Designing a minibinder against Paenibacillus RNA pyrophosphohydrolase

Target sequence: MIRQAVGAIVQCNGQFLLVHKVKGAQGKIKGVWDFPKGGVESHDVGLEAALLRELKEETGSAMYAVKKRFDARVSFEFDEKTRRIIGYERQETTMFLVEYTGDMTDLKPEDDEIDDVKWFSPEDVKPLVFPEARRFFEQYVLPRGEAQA

Starting binder sequence: MSSDIEAELEFLMQFIYDLLDIYEDFKKEVKKDDGHGSGEMKEKLKELEELLEELMEKAEKMQQ

Here is the predicted structure of the unmutated complex.
């Protein structure tokens, strides 16, 4: 069984939106910055519906325009111990390019696992996100924009 | 710290946060089941909690 997920490269004015994930009791592990993303649920009518639902939950805003679905996906496989527990062999995340169309006043997470939402320059995104997201960002999002600075 | 240890910690942190997302999905399913066949799901939830605790302890030690 494959877990289907969606993720958003949200842009506005040359900057990109990340969410600060916090989970873990009592400060055992640091919070992390990541692109908005989440699993597809059985009631979602298509991947864009799932994406907009996750964006609303994690960022508080519905003010988004989906511009593009990337052909490339982010994938990882679970080890055998984990697969027996969760019932998934791997996760596949479909990535979308999204424009934020709001006025910066509605970016307040509705999800208890997110404690901040912030805009970052492309150079600040790279060191903050995990390697797979970084490779995706550098390979599919940045090649056109970085040369123009 | 060597770049190998930093890469291992990054991978572990990514793994932990991806599993936390799945854990939240399982919690939603347990609530919906409300006791019907929930014994297996509650056992899976507990196994996932134990795995997450183990991974978070490993990550905590690597950050020291």
């Amino acid at each position: 069984m494959i877990r289907q997920a969606v993720g958003a490269i949200v842009q506005c004015n040359g900057q990109f939106l990340l969410v600060h994930k916090v989970k873990g009791a009592q400060g055992k592990i640091k919070g992390v910055w990541d692109f908005p993303k989440g699993g597809v649920e059985s009631h979602d009518v298509g991947l864009e519906a799932a994406l907009l639902r996750e964006l609303k939950e994690e960022t508080g805003s519905a003010m988004y325009a989906v511009k593009k679905r990337f052909d490339a996906r982010v994938s990882f496989e679970f080890d055998e111990k984990t697969r027996r527990i969760i019932g998934y062999e791997r996760q596949e995340t479909t990535m979308f390019l999204v424009e934020y169309t709001g006025d910066m006043t509605d970016l307040k997470p509705e999800d208890d696992e997110i404690d901040d939402v912030k805009w970052f320059s492309p150079e600040d995104v790279k060191p903050l996100v995990f390697p797979e997201a970084r490779r995706f960002f550098e390979q599919y999002v940045l090649p056109r924009g970085e040369a123009q600075a | 710290m060597s770049s190998d240890i930093e890469a291992e910690l990054e991978f572990l942190m990514q793994f932990i946060y991806d599993l936390l997302d799945i854990y939240e999905d399982f919690k939603k399913e347990v609530k919906k089941d409300d006791g019907h066949g929930s014994g297996e799901m509650k056992e899976k939830l507990k196994e996932l909690e134990e795995l997450l605790e183990e991974l978070m302890e490993k990550a905590e030690k690597m950050q020291q």

Nothing here is measured in an experiment; all structures and binding effects are computational predictions.

1. The starting binder is the first reference. Its I16 grazes target I29, and its M56 packs against the same residue. What consequence do I16->Q and M56->A have for predicted binding? Result: It weakens. Q16 meets target G24 and A25, and A56 meets A25, while binder Y17 loses I29 and L20 loses target K23. Removing hydrophobic support probably unsettles this target loop.

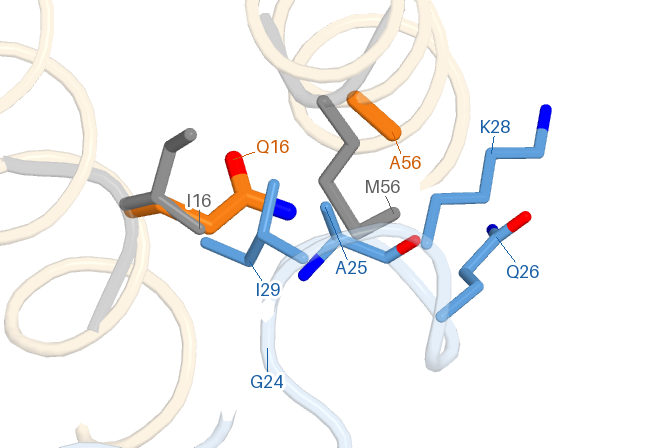
M56->A and I16->Q near target G24, A25 and I29, with old side chains gray, new ones orange and target residues blue. Throughout, dashed lines are the polar contacts of just the one model drawn; the discussion ignores those that don't recur across predictions.

2. Binder E24, E54 and K44 engage target K23, K81 and the R84 backbone, respectively, and binder E60 rests on target K28. Is the variant with E24->V, K44->F, E54->S and E60->H predicted to bind worse than the reference? Result: Yes, worse. F44 packs against target I85 and I86, but two salt bridges and a hydrogen bond vanish, and H60 hardly reaches K28. The new packing apparently fails to compensate.

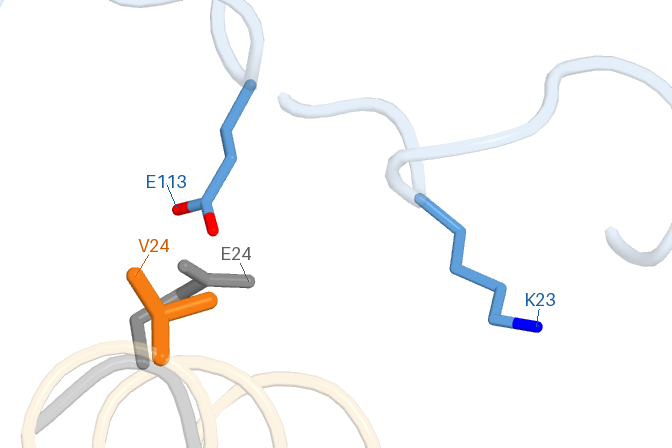
E24->V with target K23 and E113.

3. Binder K28 pairs with target E41, and binder M56 lies against target I29. If K28->R and M56->W went in, would the modelled complex be more or less stable? Result: Less stable. R28 keeps the salt bridge and W56 touches target K28 and I29, but binder Y17 loses target V22 and L48 loses I85. Tryptophan may crowd the loop, although it is not tested alone.

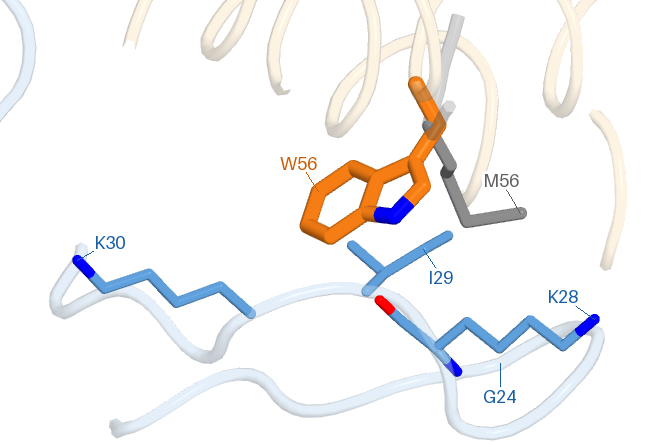
M56->W with target K28, I29 and K30.

4. Binder D18 forms a salt bridge with target K37, and binder E47 packs against target I85. What do D18->E and E47->A do to predicted binding? Result: It strengthens, and this variant becomes the reference. E18 keeps K37, packs against target F76 and hydrogen-bonds to Q91, while A47 still touches I85. Glutamate's extra methylene plausibly supplies useful reach, and alanine removes a charge beside a hydrophobic residue. Either could contribute.

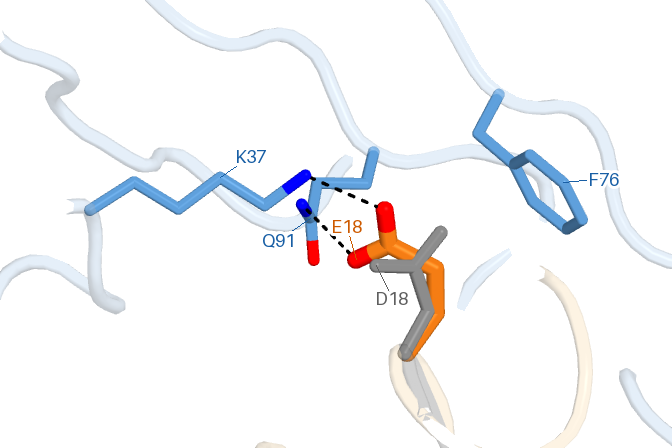
D18->E with target K37, F76 and Q91.

5. Binder Y17 sits against target K21, I29 and V32 and hydrogen-bonds to the K30 backbone. Binder F26, A47 and E60 touch target I86, I85 and K28, respectively. Is the variant with Y17->A, F26->L, A47->R and E60->D expected to bind worse than the reference? Result: Yes. A17 touches only target F130 and L26 has no lasting contact, whereas R47 and D60 keep their partners. Losing the two aromatic rings is the likeliest cause.

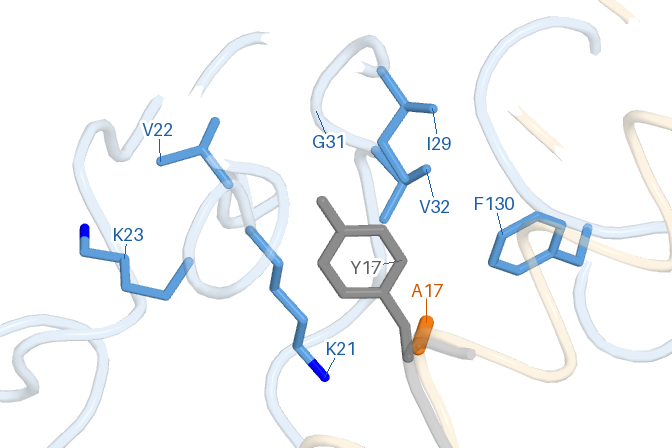
Y17->A with target K21, I29, V32 and F130.

6. Binder M13 packs against target I29, K30 and F130, and binder Q63 skims the same loop at K28 to K30. With M13->I and Q63->A, would the computed complex be more or less stable? Result: About equally stable, so the reference stands. I13 retains only F130, and A63 makes no steady contact. Methionine's reach to the loop seems dispensable here.

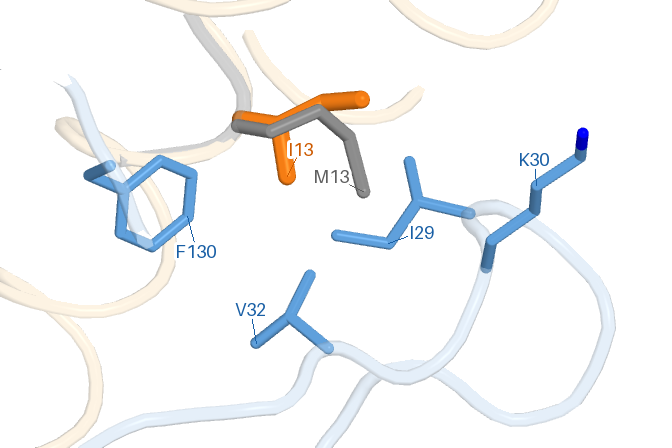
M13->I with target I29, K30 and F130.

7. Binder D25 pairs with target R3 but lies near the like-charged E41, and binder E60 rests on target K28. How do D25->N and E60->R affect predicted binding? Result: It is essentially unchanged. R60 still packs against K28. N25 gives up the salt bridge, but binder D21 switches from target K21 to R3, which may offset the loss.

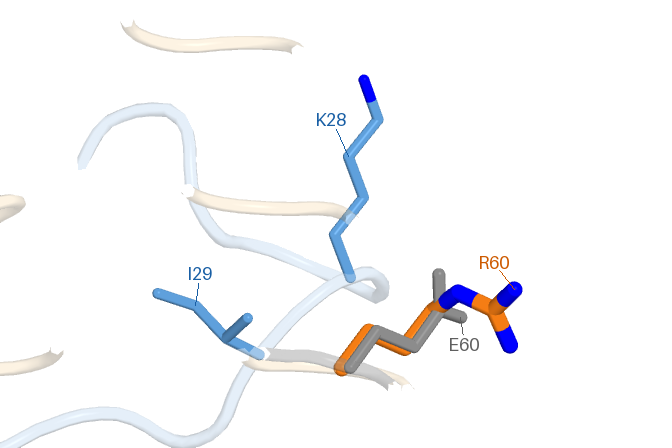
E60->R with target K28 and I29.

8. Binder Q14 hydrogen-bonds to target E132, while binder E18, D25 and K28 form salt bridges with target K37, R3 and E41. Is the variant with Q14->H, E18->L, D25->N and K28->M predicted to bind worse than the reference? Result: No, they are comparable. H14 touches target F130, L18 packs against F76 and F78, N25 hydrogen-bonds to R3, and M28 is disengaged. Hydrophobic packing, with binder D21 again pairing with R3, may balance the lost bridges.

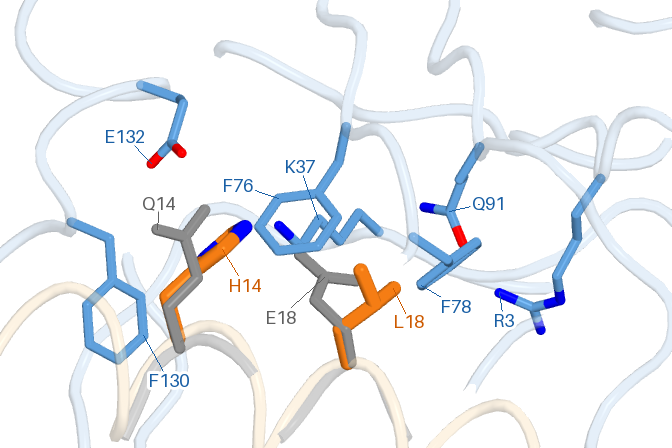
Q14->H and E18->L with target K37, F76, F78, F130 and E132.

9. Binder E10 touches target P131 and pairs with R134, and binder Y17 both packs against the target and bonds to its K30 backbone. If E10->R and Y17->F went in, would the modelled complex gain or lose stability? Result: Neither, appreciably. R10 keeps P131 despite facing a like charge. F17 loses the hydrogen bond but packs against target K21, V22, I29 and V32, suggesting that the ring matters more than the hydroxyl.

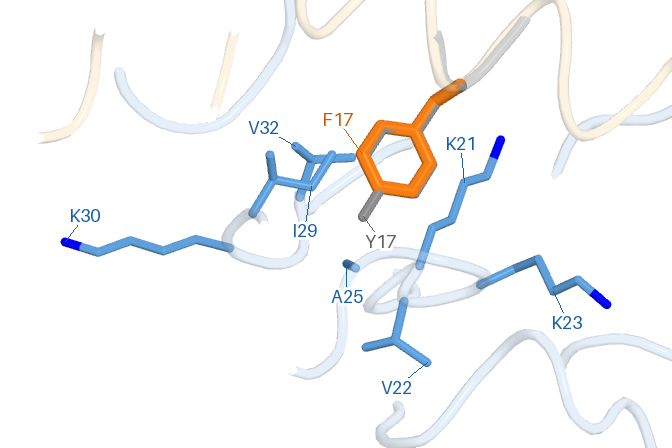
Y17->F with target K21, V22, I29, K30 and V32.

10. Binder K28 pairs with target E41 near the positive R53, and binder E54 pairs with target K81. What consequence do K28->M and E54->Q have for predicted binding? Result: Little or none. M28 leaves the interface and Q54 only brushes K81. These peripheral salt bridges may be worth little because water competes for the charges.

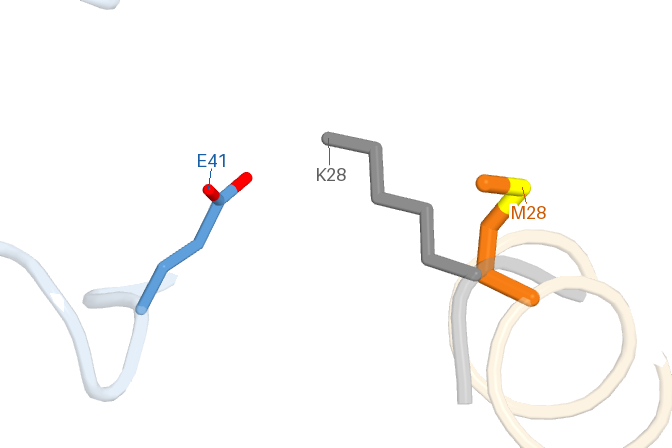
K28->M with target E41.

11. Binder L51 packs against target T82 and I85, close to the bridge between binder E54 and target K81. Is the variant with L51->A and E54->L expected to bind worse than the reference? Result: Yes, worse. A51 scarcely reaches I85, and L54 has no stable partner. Since variant 10 tolerates losing that bridge, the missing leucine packing is the stronger suspect, though a hydrophobic residue at 54 could also hurt.

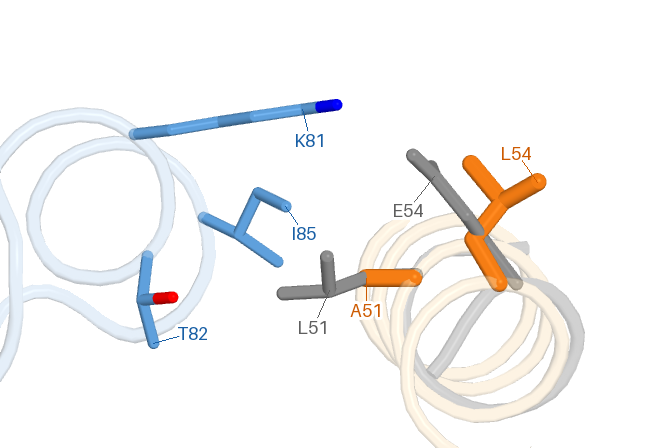
L51->A and E54->L with target K81, T82 and I85.

12. Binder E10 contacts target P131 and R134, and binder Q63 lightly touches target K28 to K30. Would E10->D and Q63->Y make the computed complex more or less stable? Result: It stays about as stable. The shorter D10 loses both partners, while Y63 packs against and hydrogen-bonds to target K30. These effects may cancel, or both may be small.

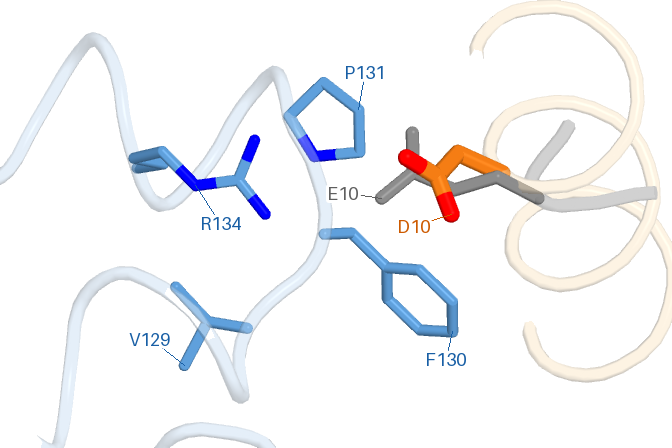
E10->D with target F130, P131 and R134.

13. In the reference, binder K44 only grazes target I85, as binder A59 does target I29. How do K44->Y and A59->W affect predicted binding? Result: It becomes much weaker. Y44 finds no steady partner. W59 packs against target K28 and I29, while binder M13 and M56 lose I29. The indole may displace the loop, but variant 6 loses those same contacts without penalty, so they do not explain so large a drop.

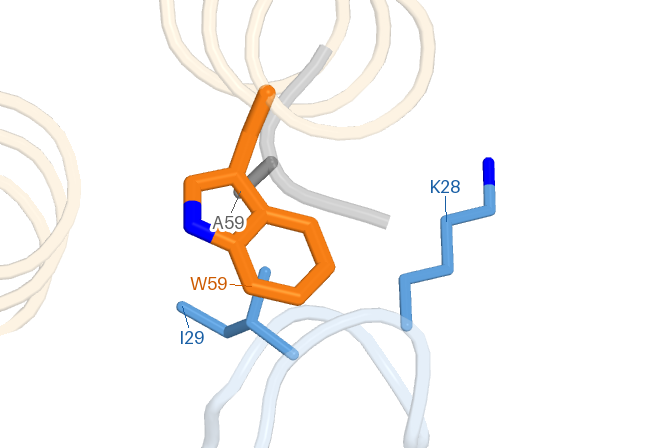
A59->W with target K28 and I29.

14. Binder Q14 packs against target F76 and F130 and hydrogen-bonds to E132, and binder F15 lies against target F76, F78 and T82. Is the variant with Q14->A and F15->W predicted to bind worse than the reference? Result: Yes. A14 keeps only F130, and W15 trades T82 for D79. Alanine may leave a gap, or tryptophan may fit poorly; the pair cannot distinguish these explanations.

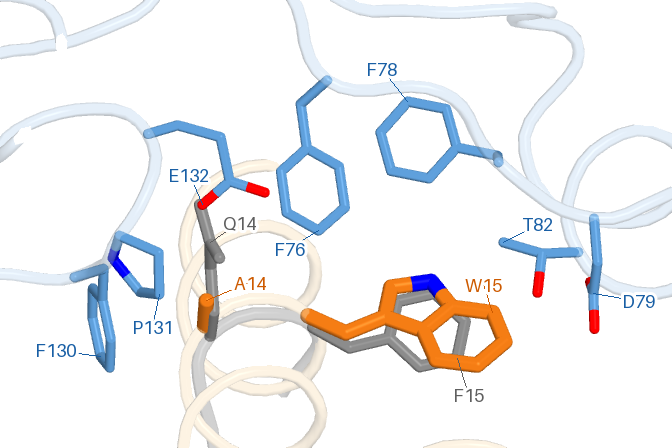
F15->W and Q14->A with target F76, F78, D79, T82 and F130.

15. Binder Q14 and F15 share target F76, binder D25 pairs with target R3, and binder S38 has no regular contact. With Q14->H, F15->Y, D25->Q and S38->G, would the modelled complex be more or less stable? Result: About equally stable. H14 preserves glutamine's contacts, Y15 adds hydrogen bonds to target D79 and T82, Q25 hydrogen-bonds to R3, and G38 stays uninvolved. Any gain from tyrosine may be offset by the lost salt bridge or by weaker packing of binder L19 and I22.

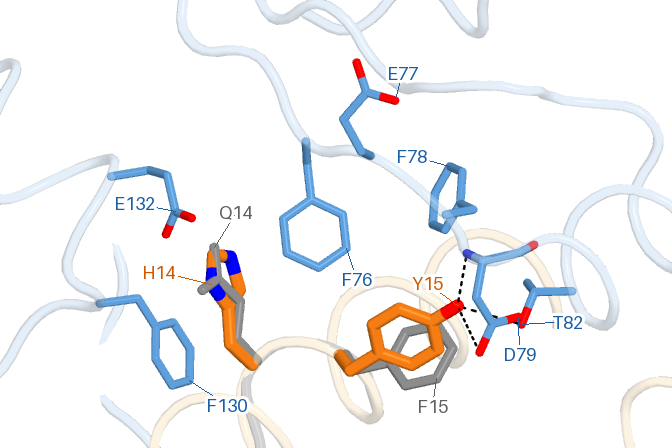
F15->Y and Q14->H with target F76, D79, T82 and E132.

16. Binder M13 and Q14 both touch target F130, with M13 also reaching I29 and K30, and Q14 reaching F76 and E132. What do M13->Y and Q14->F do to predicted binding? Result: It hardly changes. Y13 adds target V32 and a hydrogen bond to the K30 backbone. F14 keeps both phenylalanines but loses E132, and binder E18 loses F76. The larger rings seem to redistribute contacts without a net gain.

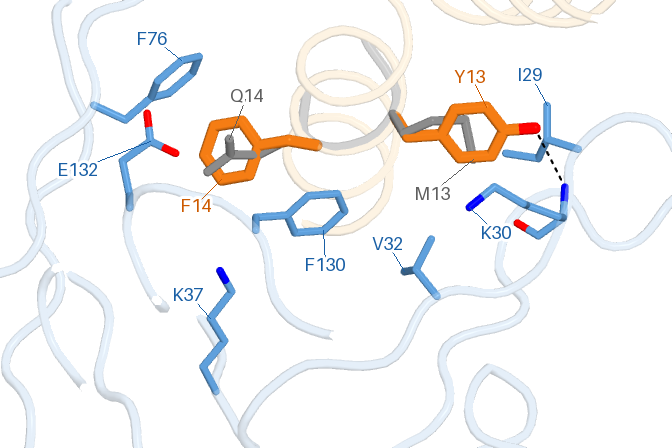
M13->Y and Q14->F with target K30, V32, F76 and F130.

17. Binder F15 packs against target F76, F78 and T82, and binder E24 sits near the like-charged target E113. Binder E57 has no steady partner, and Q63 skims target K28 to K30. Is the variant with F15->Y, E24->K, E57->D and Q63->A expected to bind worse than the reference? Result: No, better, and it becomes the reference. Y15 keeps its packing and hydrogen-bonds to target D79 and T82. K24 pairs with target D111, D57 pairs with target K28, and A63 is out of contact. Y15 and A63 each appear earlier in neutral variants, so better charge matching is a plausible contributor, though no substitution is isolated.

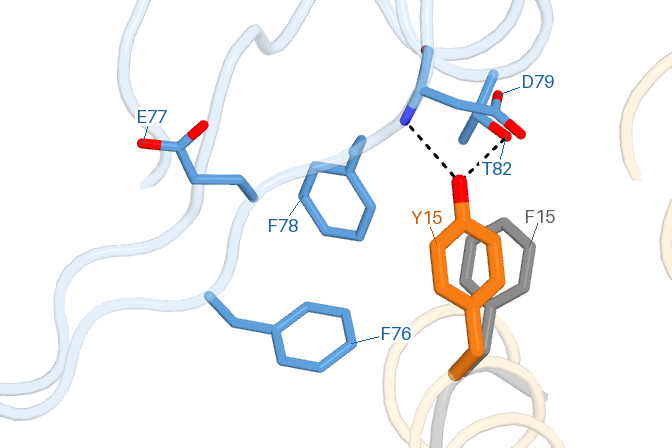
F15->Y with target F76, F78, D79 and T82.

18. Binder E18 engages target K37, F76 and Q91, binder D25 and E54 pair with target R3 and K81, and binder K32 has no lasting contact. If E18->F, D25->T, K32->H and E54->R went in, would the computed complex be more or less stable? Result: Less stable. F18 packs against F76 and Q91 without polar bonds, T25 hydrogen-bonds to R3, H32 stays free, and R54 faces the positive K81. Each of these bridges is lost harmlessly in an earlier variant, so their combined loss, the bulky ring or the new repulsion may be responsible.

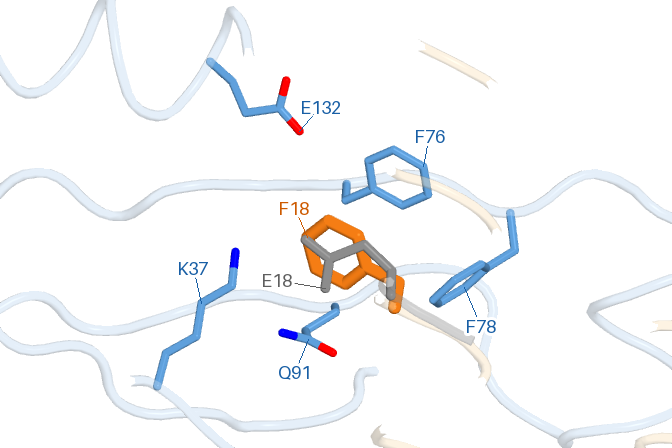
E18->F with target K37, F76 and Q91.

The best design is variant 17, which carries F15->Y, D18->E, E24->K, E47->A, E57->D and Q63->A. It is predicted to bind far better than the starting binder, with a confidently modelled interface.

Final binder sequence: MSSDIEAELEFLMQYIYELLDIYKDFKKEVKKDDGHGSGEMKEKLKALEELLEELMDKAEKMAQ

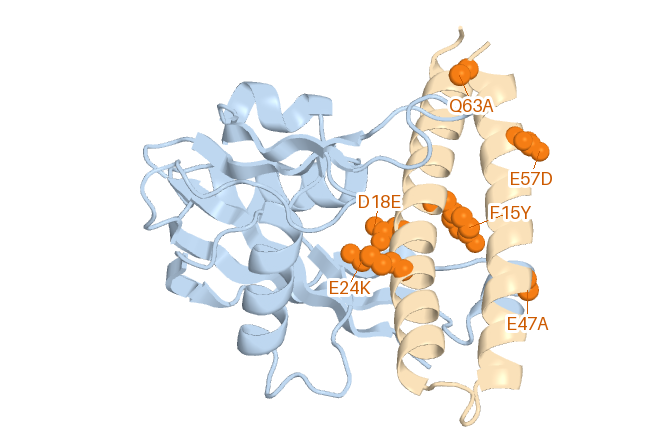
The whole final complex, with the target pale blue, the binder pale orange and side chains that differ from the start as orange spheres.

The predictions favor a hydrophobic face on the binder's first helix. Position 17 wants an aromatic ring, tyrosine or phenylalanine, against target K21, I29 and V32. Position 15 suits tyrosine, which packs against target F76 and F78 and bonds to D79 and T82. Position 14 accepts glutamine, histidine or phenylalanine beside target F130. Binder L19, I22, F26, L48 and L51 cover the patch formed by target F78, T82, I85 and I86, while M56 supports target I29.

Around this core, the predictions favor complementary charges: glutamate at 18 for target K37 and Q91, lysine at 24 for target D111, and aspartate at 57 for target K28. Individual salt bridges from binder positions 10, 25, 28 and 54 appear replaceable.

The predictions disfavor alanine at binder positions 14, 17, 51 and 56, tryptophan at 15, 56 and 59, aromatic residues at 18 and 44, and arginine at 54 opposite target K81. Each of these is tested only alongside other substitutions, so the cautions are inferences.